# Editing an antibody Fv against a Viridibacillus acetyltransferase

The chosen site on the GNAT family N-acetyltransferase from Viridibacillus posed a problem of mixed chemistry. Glutamates, lysines and an arginine lay among exposed aliphatic side chains, so a binder had to cover nonpolar surface without leaving buried charges unpaired.

Target sequence: MSINKREYKIYKVSIENIESVISLRLPLLKELGEIKSHEEELIIVKSTREYLEKALVNKEFKSYVAEINGEVVSIGIMVIFRRPPYLENLQGIEAYILNMYTVHEHRGNGLGRRILENITEESKLNGAKRIWLHASEDGKYLYEKM

Starting Fv: VH: DVQLQESGPSLVKPSQTLSLTCSVTGDSITDYQWSWIRKFPGNRLEYMGYVYYLGGTNYNPSLKSRISITRDTSKNQYYLDLNSVTTEDTATYYCANLYKAYWGQGTLVTVSA VL: DIVLTQSPATLSVTPGNSVSLSCRASQSIDEFVHWYQQKSHESPRLLIKYTNDLMSGIPSRFSGSGSGTDFTLSINSVETEDFGMYFCQQVDSLPLTFGGGTKLEIK

Heavy- and light-chain residues carry the prefixes H: and L:, target residues have none, and numbering is sequential along each chain. All structures and effects on binding were computed rather than measured, and may be mistaken.

In the starting model, CDR-H2 lay against the helical surface bearing E41, V45 and R49, while CDR-H1 and CDR-H3 reached the E16 to E19 segment and E71. The light chain covered Y11 to E16 and paired acids with K9 and K59. Each candidate was made from the running best, initially this design, and compared with it.

## 1. Edits in CDR-H1, H2 and L3

The candidate H:D27->H + H:Y52->L + H:Y53->I + L:V91->L ranked far lower than the start. No reliable pose emerged, so its contacts were unknown. Originally, H:Y52 had hydrogen-bonded to R49 and H:Y53 to E41, with both rings packed against the target. Aliphatic side chains could not supply those bonds, which may have outweighed any relief of repulsion between H:D27 and E71.

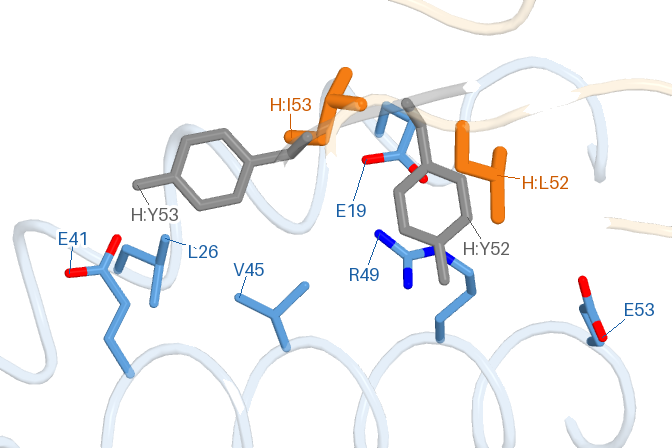
H:Y53->I and H:Y52->L near E19, E41, V45 and R49, with old side chains gray, new ones orange and target residues blue. The close-ups each come from a single predicted structure, whose polar contacts are dashed; some don't hold up in repeat predictions, and the text doesn't count them.

## 2. Arginines in CDR-H3

H:Y99->R + H:K100->R was inferior by the score and was discarded. H:Y99 had rested against E16, N17 and V72 and hydrogen-bonded to E67, while H:K100 had paired with E71. Although arginines looked compatible with these acidic surroundings, the complex could not be modelled with confidence, and the cause remained open.

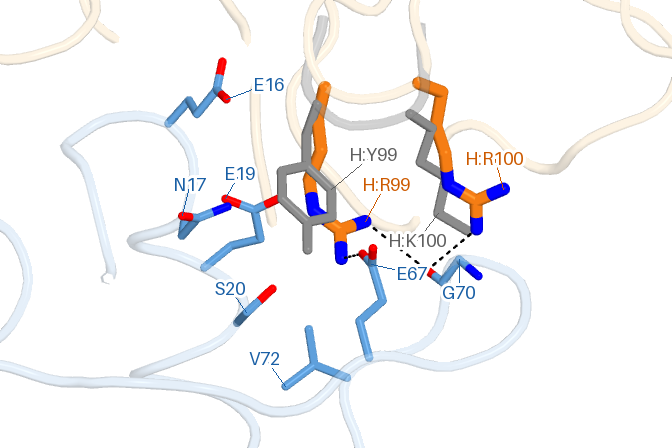
H:Y99->R and H:K100->R among E16, N17, E19, E67 and V72.

## 3. Smaller side chains in CDR-H1, H2 and L1

With H:Q33->A + H:Y52->S + H:Y53->F + L:E31->D, the ranking was essentially unchanged, and the start was retained. H:A33 lost the glutamine's hydrogen bonds to the target backbone, and H:F53 lost the bond to E41. In exchange, H:S52 bonded to E19, H:F53 packed against I22, L26 and V45, and L:D31 formed a salt bridge with K12. Gains and losses apparently cancelled.

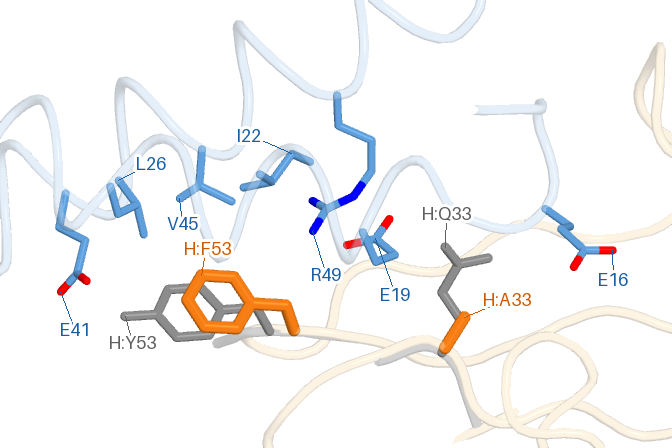
H:Y53->F and H:Q33->A with E16, E19, I22, L26, E41 and V45.

## 4. Exchanging polarity at H:33 and H:54

H:Q33->I + H:L54->D ranked far higher and became the running best. H:I33 replaced hydrogen bonds to the backbone of E16, I18 and E19 with packing against I18 and E19. Whereas H:L54 had touched E41 and L42, H:D54 lay against V45 and K46 and formed a salt bridge with R49. Nearby, H:Y50 switched its hydrogen bond from R49 to E53, and H:Y52 gained contact with I22 and V45. Both nonpolar packing and charge pairing plausibly contributed, but neither edit was tested alone.

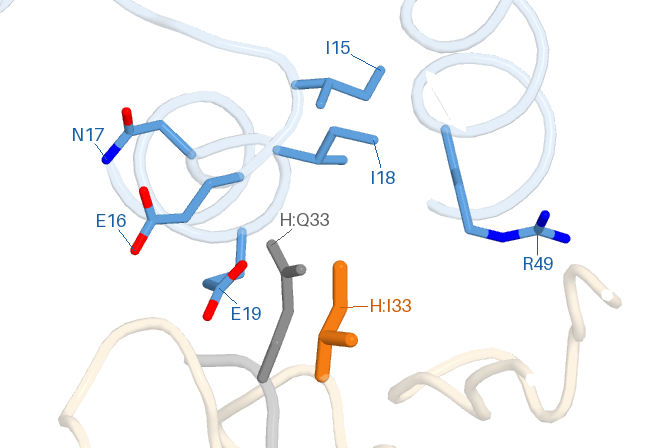
H:Q33->I beside E16, I18 and E19.

## 5. Edits to one isoleucine and three aspartates

By the score, H:I33->L + H:D54->S + L:D53->Y + L:D92->E was far inferior. It gave no trustworthy pose. The edits altered both newly acquired residues and removed the charges that had paired H:D54 with R49 and L:D53 with K9, while lengthening the partner of K59. Losing the R49 bridge was one possible cause among several.

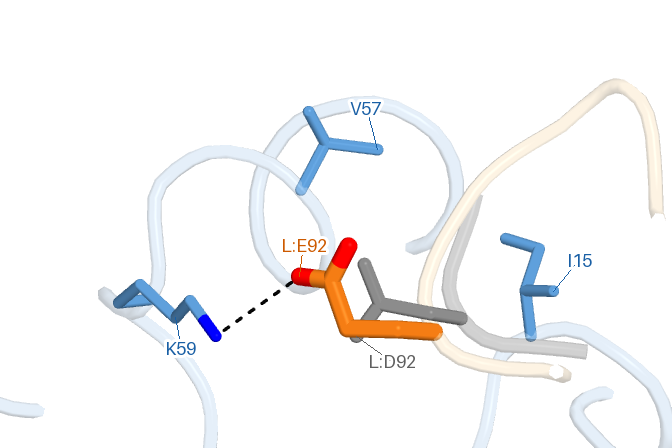
L:D92->E near I15, V57 and K59.

## 6. Larger side chains on both chains

H:T30->K + H:K100->R + L:D30->E + L:L94->Y ranked higher, and all four edits were carried forward. H:R100 kept the lysine's hydrogen bond to the G70 backbone and added a salt bridge with E19. L:E30 reached K62 as well as K12 and K59, suggesting that the longer acid suited this lysine cluster. L:Y94 retained contact with I15 but not E53, and position H:30 made no consistent contact before or after.

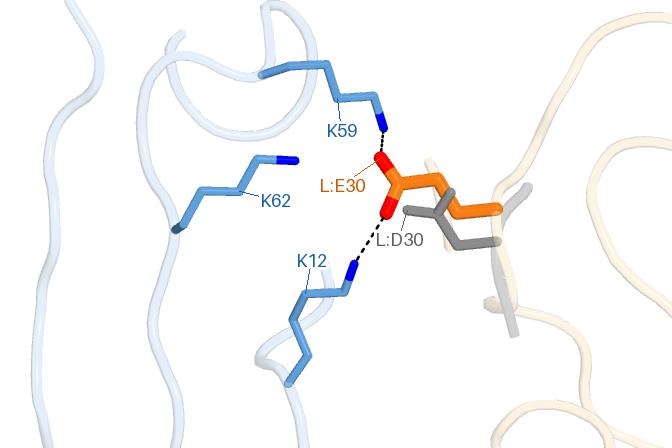
L:D30->E with K12, K59 and K62.

## 7. Edits in CDR-H2, H3 and L3

The combination H:Y50->A + H:Y99->L + L:D92->S + L:S93->Q ranked far below the running best. H:A50 gave up packing against R49 and the hydrogen bond to E53. H:Y99 had bonded to Y11, S20 and E67, whereas leucine merely rested against E16. L:S92 lost the K59 salt bridge, although L:Q93 settled against V57. The combined loss of polar contacts probably explained the decline.

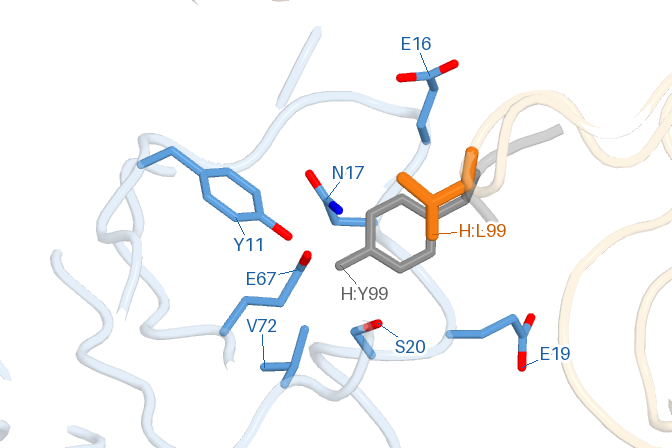
H:Y99->L among Y11, E16, S20 and E67.

## 8. Conservative edits at H:53 and L:30

H:Y53->F + L:E30->D proved inferior by the score. Lacking the hydroxyl, H:F53 still packed against the helix but lost the E41 hydrogen bond and contact with H38. The shorter L:D30 paired only with K59, and the bridge from H:R100 to E19 also disappeared. Small changes in reach thus seemed to matter, though the two edits could not be separated.

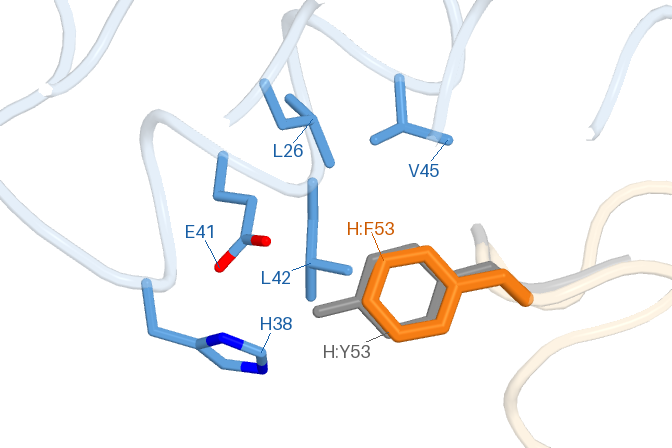
H:Y53->F beside H38, E41, L42 and V45.

## 9. Edits at the margin of the interface

Introducing H:G56->Y + H:N97->K produced a far lower ranking. The original residues had only grazed R49 and E19, respectively, and the new complex was too uncertain to interpret. Contacts did not explain the result; the larger side chains may have disturbed the loops themselves.

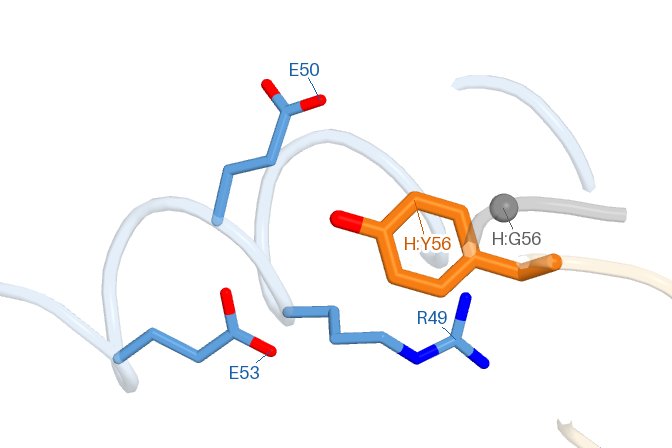
H:G56->Y near R49, E50 and E53.

## 10. A tyrosine on each chain

H:Y52->F + L:Y50->V ranked lower than the running best. H:F52 preserved the tyrosine's packing against E19, I22, V45 and R49. L:V50, however, lost contact with Y11 and the hydrogen bond to S14. The light-chain edit was therefore the likelier cause, and a restored salt bridge between L:K49 and E67 evidently did not compensate.

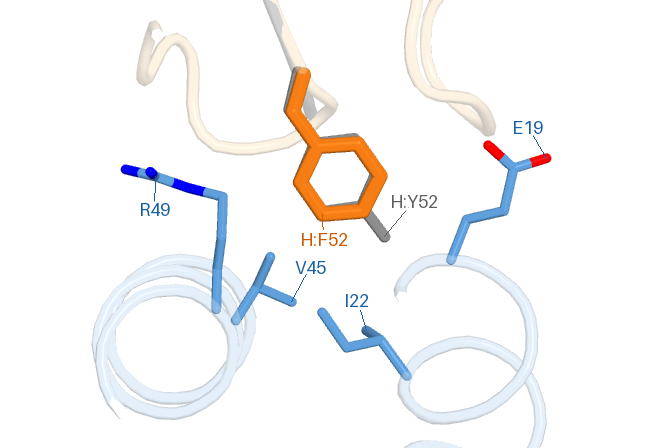
H:Y52->F with E19, I22, V45 and R49.

## 11. Edits in CDR-H3, L1 and L3

The candidate H:N97->K + H:Y99->N + L:F32->S + L:D92->L was far inferior by the score. It removed the ring of H:Y99, the ring that L:F32 had laid across K12, V13 and S14, and an acid facing K59. Lost aromatic surface was a reasonable suspect, as was H:K97, shared with candidate 9, but there was no dependable pose to distinguish them.

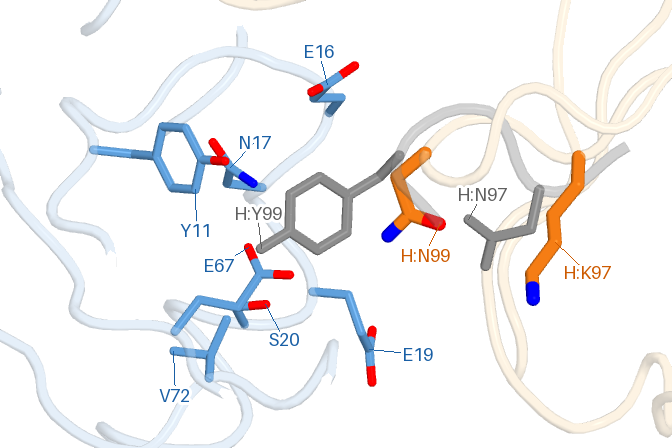
H:Y99->N and H:N97->K near Y11, E16, E19 and E67.

## 12. Charge edits at H:53 and H:100

A far lower ranking followed H:Y53->K + H:R100->Q. Instead of pairing with E41, H:K53 left the patch formed by H38, E41, L42 and V45 and only brushed E19 and S23. H:Q100 lost both the E19 salt bridge and the G70 hydrogen bond. A flexible cation seemed a poor substitute for a ring on this partly nonpolar surface.

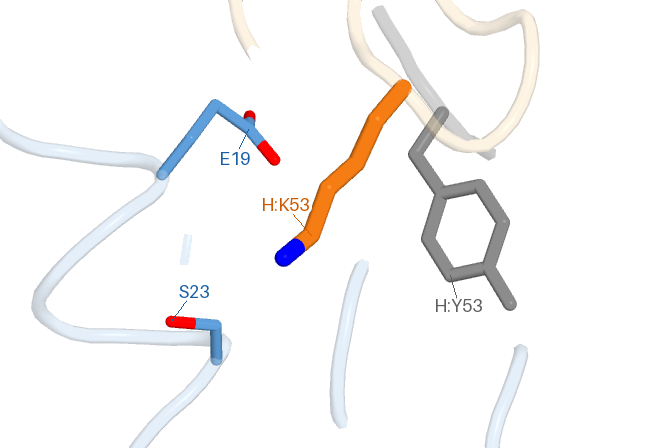
H:Y53->K near E19 and S23, with the old binder superimposed on the new pose.

## 13. Polar residues at H:33 and H:54

H:I33->E + H:D54->S ranked far lower. The pose was unreliable, leaving only the earlier contacts as a guide. H:I33 had made a backbone hydrogen bond to E19, so glutamate there risked repulsion, while serine could not sustain the salt bridge to R49. As in candidate 5, the two positions changed together.

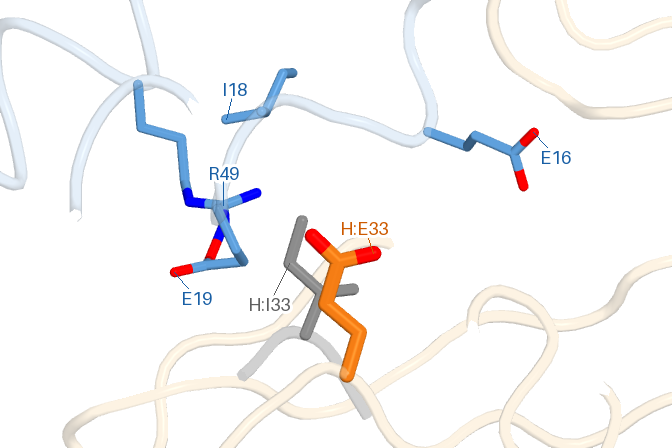
H:I33->E beside E16, I18, E19 and R49.

## 14. Edits in CDR-H3, L2 and L3

H:Y99->R + L:D53->L + L:M55->L + L:D92->Q was superior by the score and became the running best. H:R99 gave up the tyrosine's hydrogen bonds, took over the E19 salt bridge from H:R100 and made a backbone hydrogen bond to E16. L:L53 exchanged the K9 salt bridge for packing against Y11, while the L:L54 backbone bonded to K9 and L:K49 paired with E67. L:L55 and L:Q92 made only glancing contacts, the latter losing its bridge to K59.

The same two arginines had ranked lower in candidate 2. Either their value depended on the surrounding design, or the light-chain edits supplied the gain.

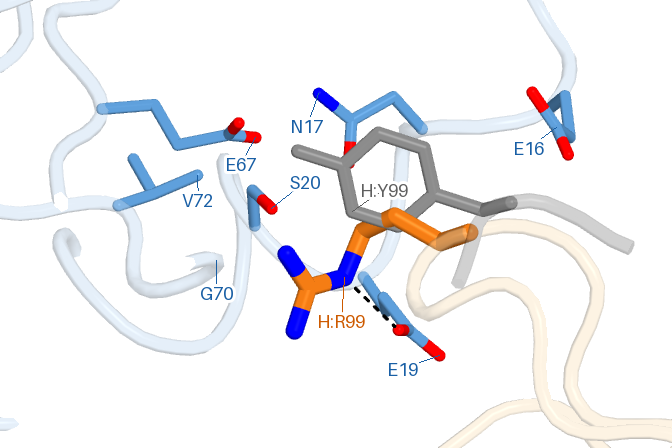
H:Y99->R among E16, N17, E19 and E67.

## 15. Edits in CDR-H2 and the light-chain loops

H:D54->F + L:E30->D + L:Y50->V + L:S93->Y ranked far lower and was not retained. H:F54 packed against H38, E41, L42 and V45 but surrendered the R49 salt bridge. L:D30 again paired only with K59, and L:V50 touched Y11 without bonding to S14. New aromatic packing, including L:Y93 against V57, apparently could not replace the lost polar interactions.

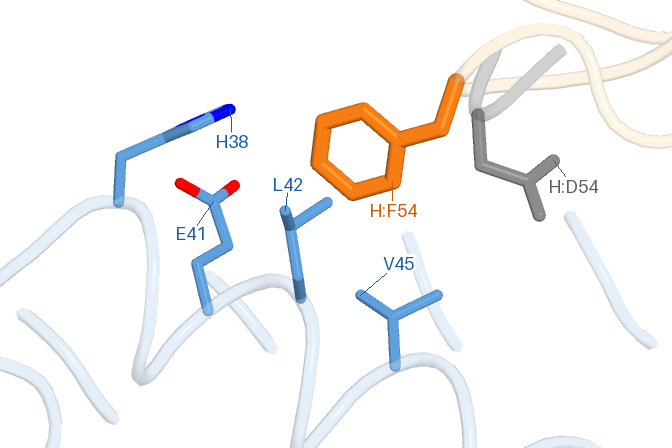
H:D54->F with H38, E41, L42 and V45, the old binder being overlaid on the new pose.

## The resulting design

Candidate 14 was the overall best and ranked far higher than the start. It combined its own edits with those of candidates 4 and 6, and its interface was predicted with confidence.

Final Fv: VH: DVQLQESGPSLVKPSQTLSLTCSVTGDSIKDYIWSWIRKFPGNRLEYMGYVYYDGGTNYNPSLKSRISITRDTSKNQYYLDLNSVTTEDTATYYCANLRRAYWGQGTLVTVSA VL: DIVLTQSPATLSVTPGNSVSLSCRASQSIEEFVHWYQQKSHESPRLLIKYTNLLLSGIPSRFSGSGSGTDFTLSINSVETEDFGMYFCQQVQSYPLTFGGGTKLEIK

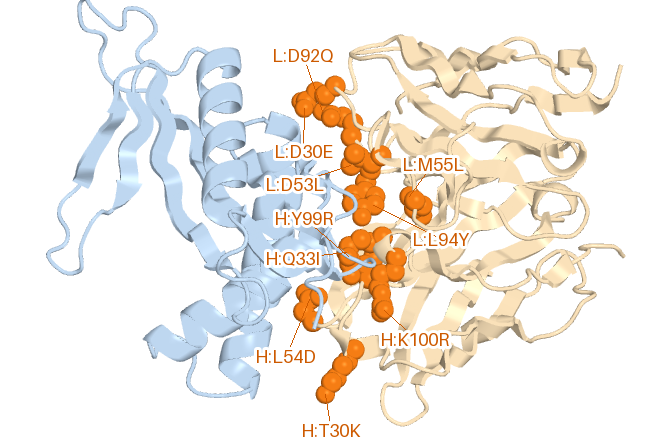
The final complex, with the target pale blue, the binder pale orange and side chains that differ from the start as orange spheres.

## What the predictions favored

On the helical surface, the predictions favored aromatic rings beside an acid: H:Y50 bonding to E53, H:Y52 covering I22 and V45, H:Y53 bonding to E41, and H:D54 pairing with R49. Around I18 and E19, they favored isoleucine at H:33 and a CDR-H3 arginine within reach of the carboxylate. Position H:99 accommodated tyrosine or, in the later design, arginine.

On the light chain, the preferred pattern was glutamate at L:30 for the lysine cluster, with L:F32 and L:Y50 covering Y11 to S14. The acids at L:53 and L:92 were dispensable in the final combination.

Because every candidate carried several edits, these preferences remained inferences. The predictions argued against trading the main interface rings for small or aliphatic residues, although serine at H:52 was tolerated once. They also disfavored combinations that removed the acid at H:54, shortened the one at L:30, placed one at H:33, or enlarged H:G56 and H:N97.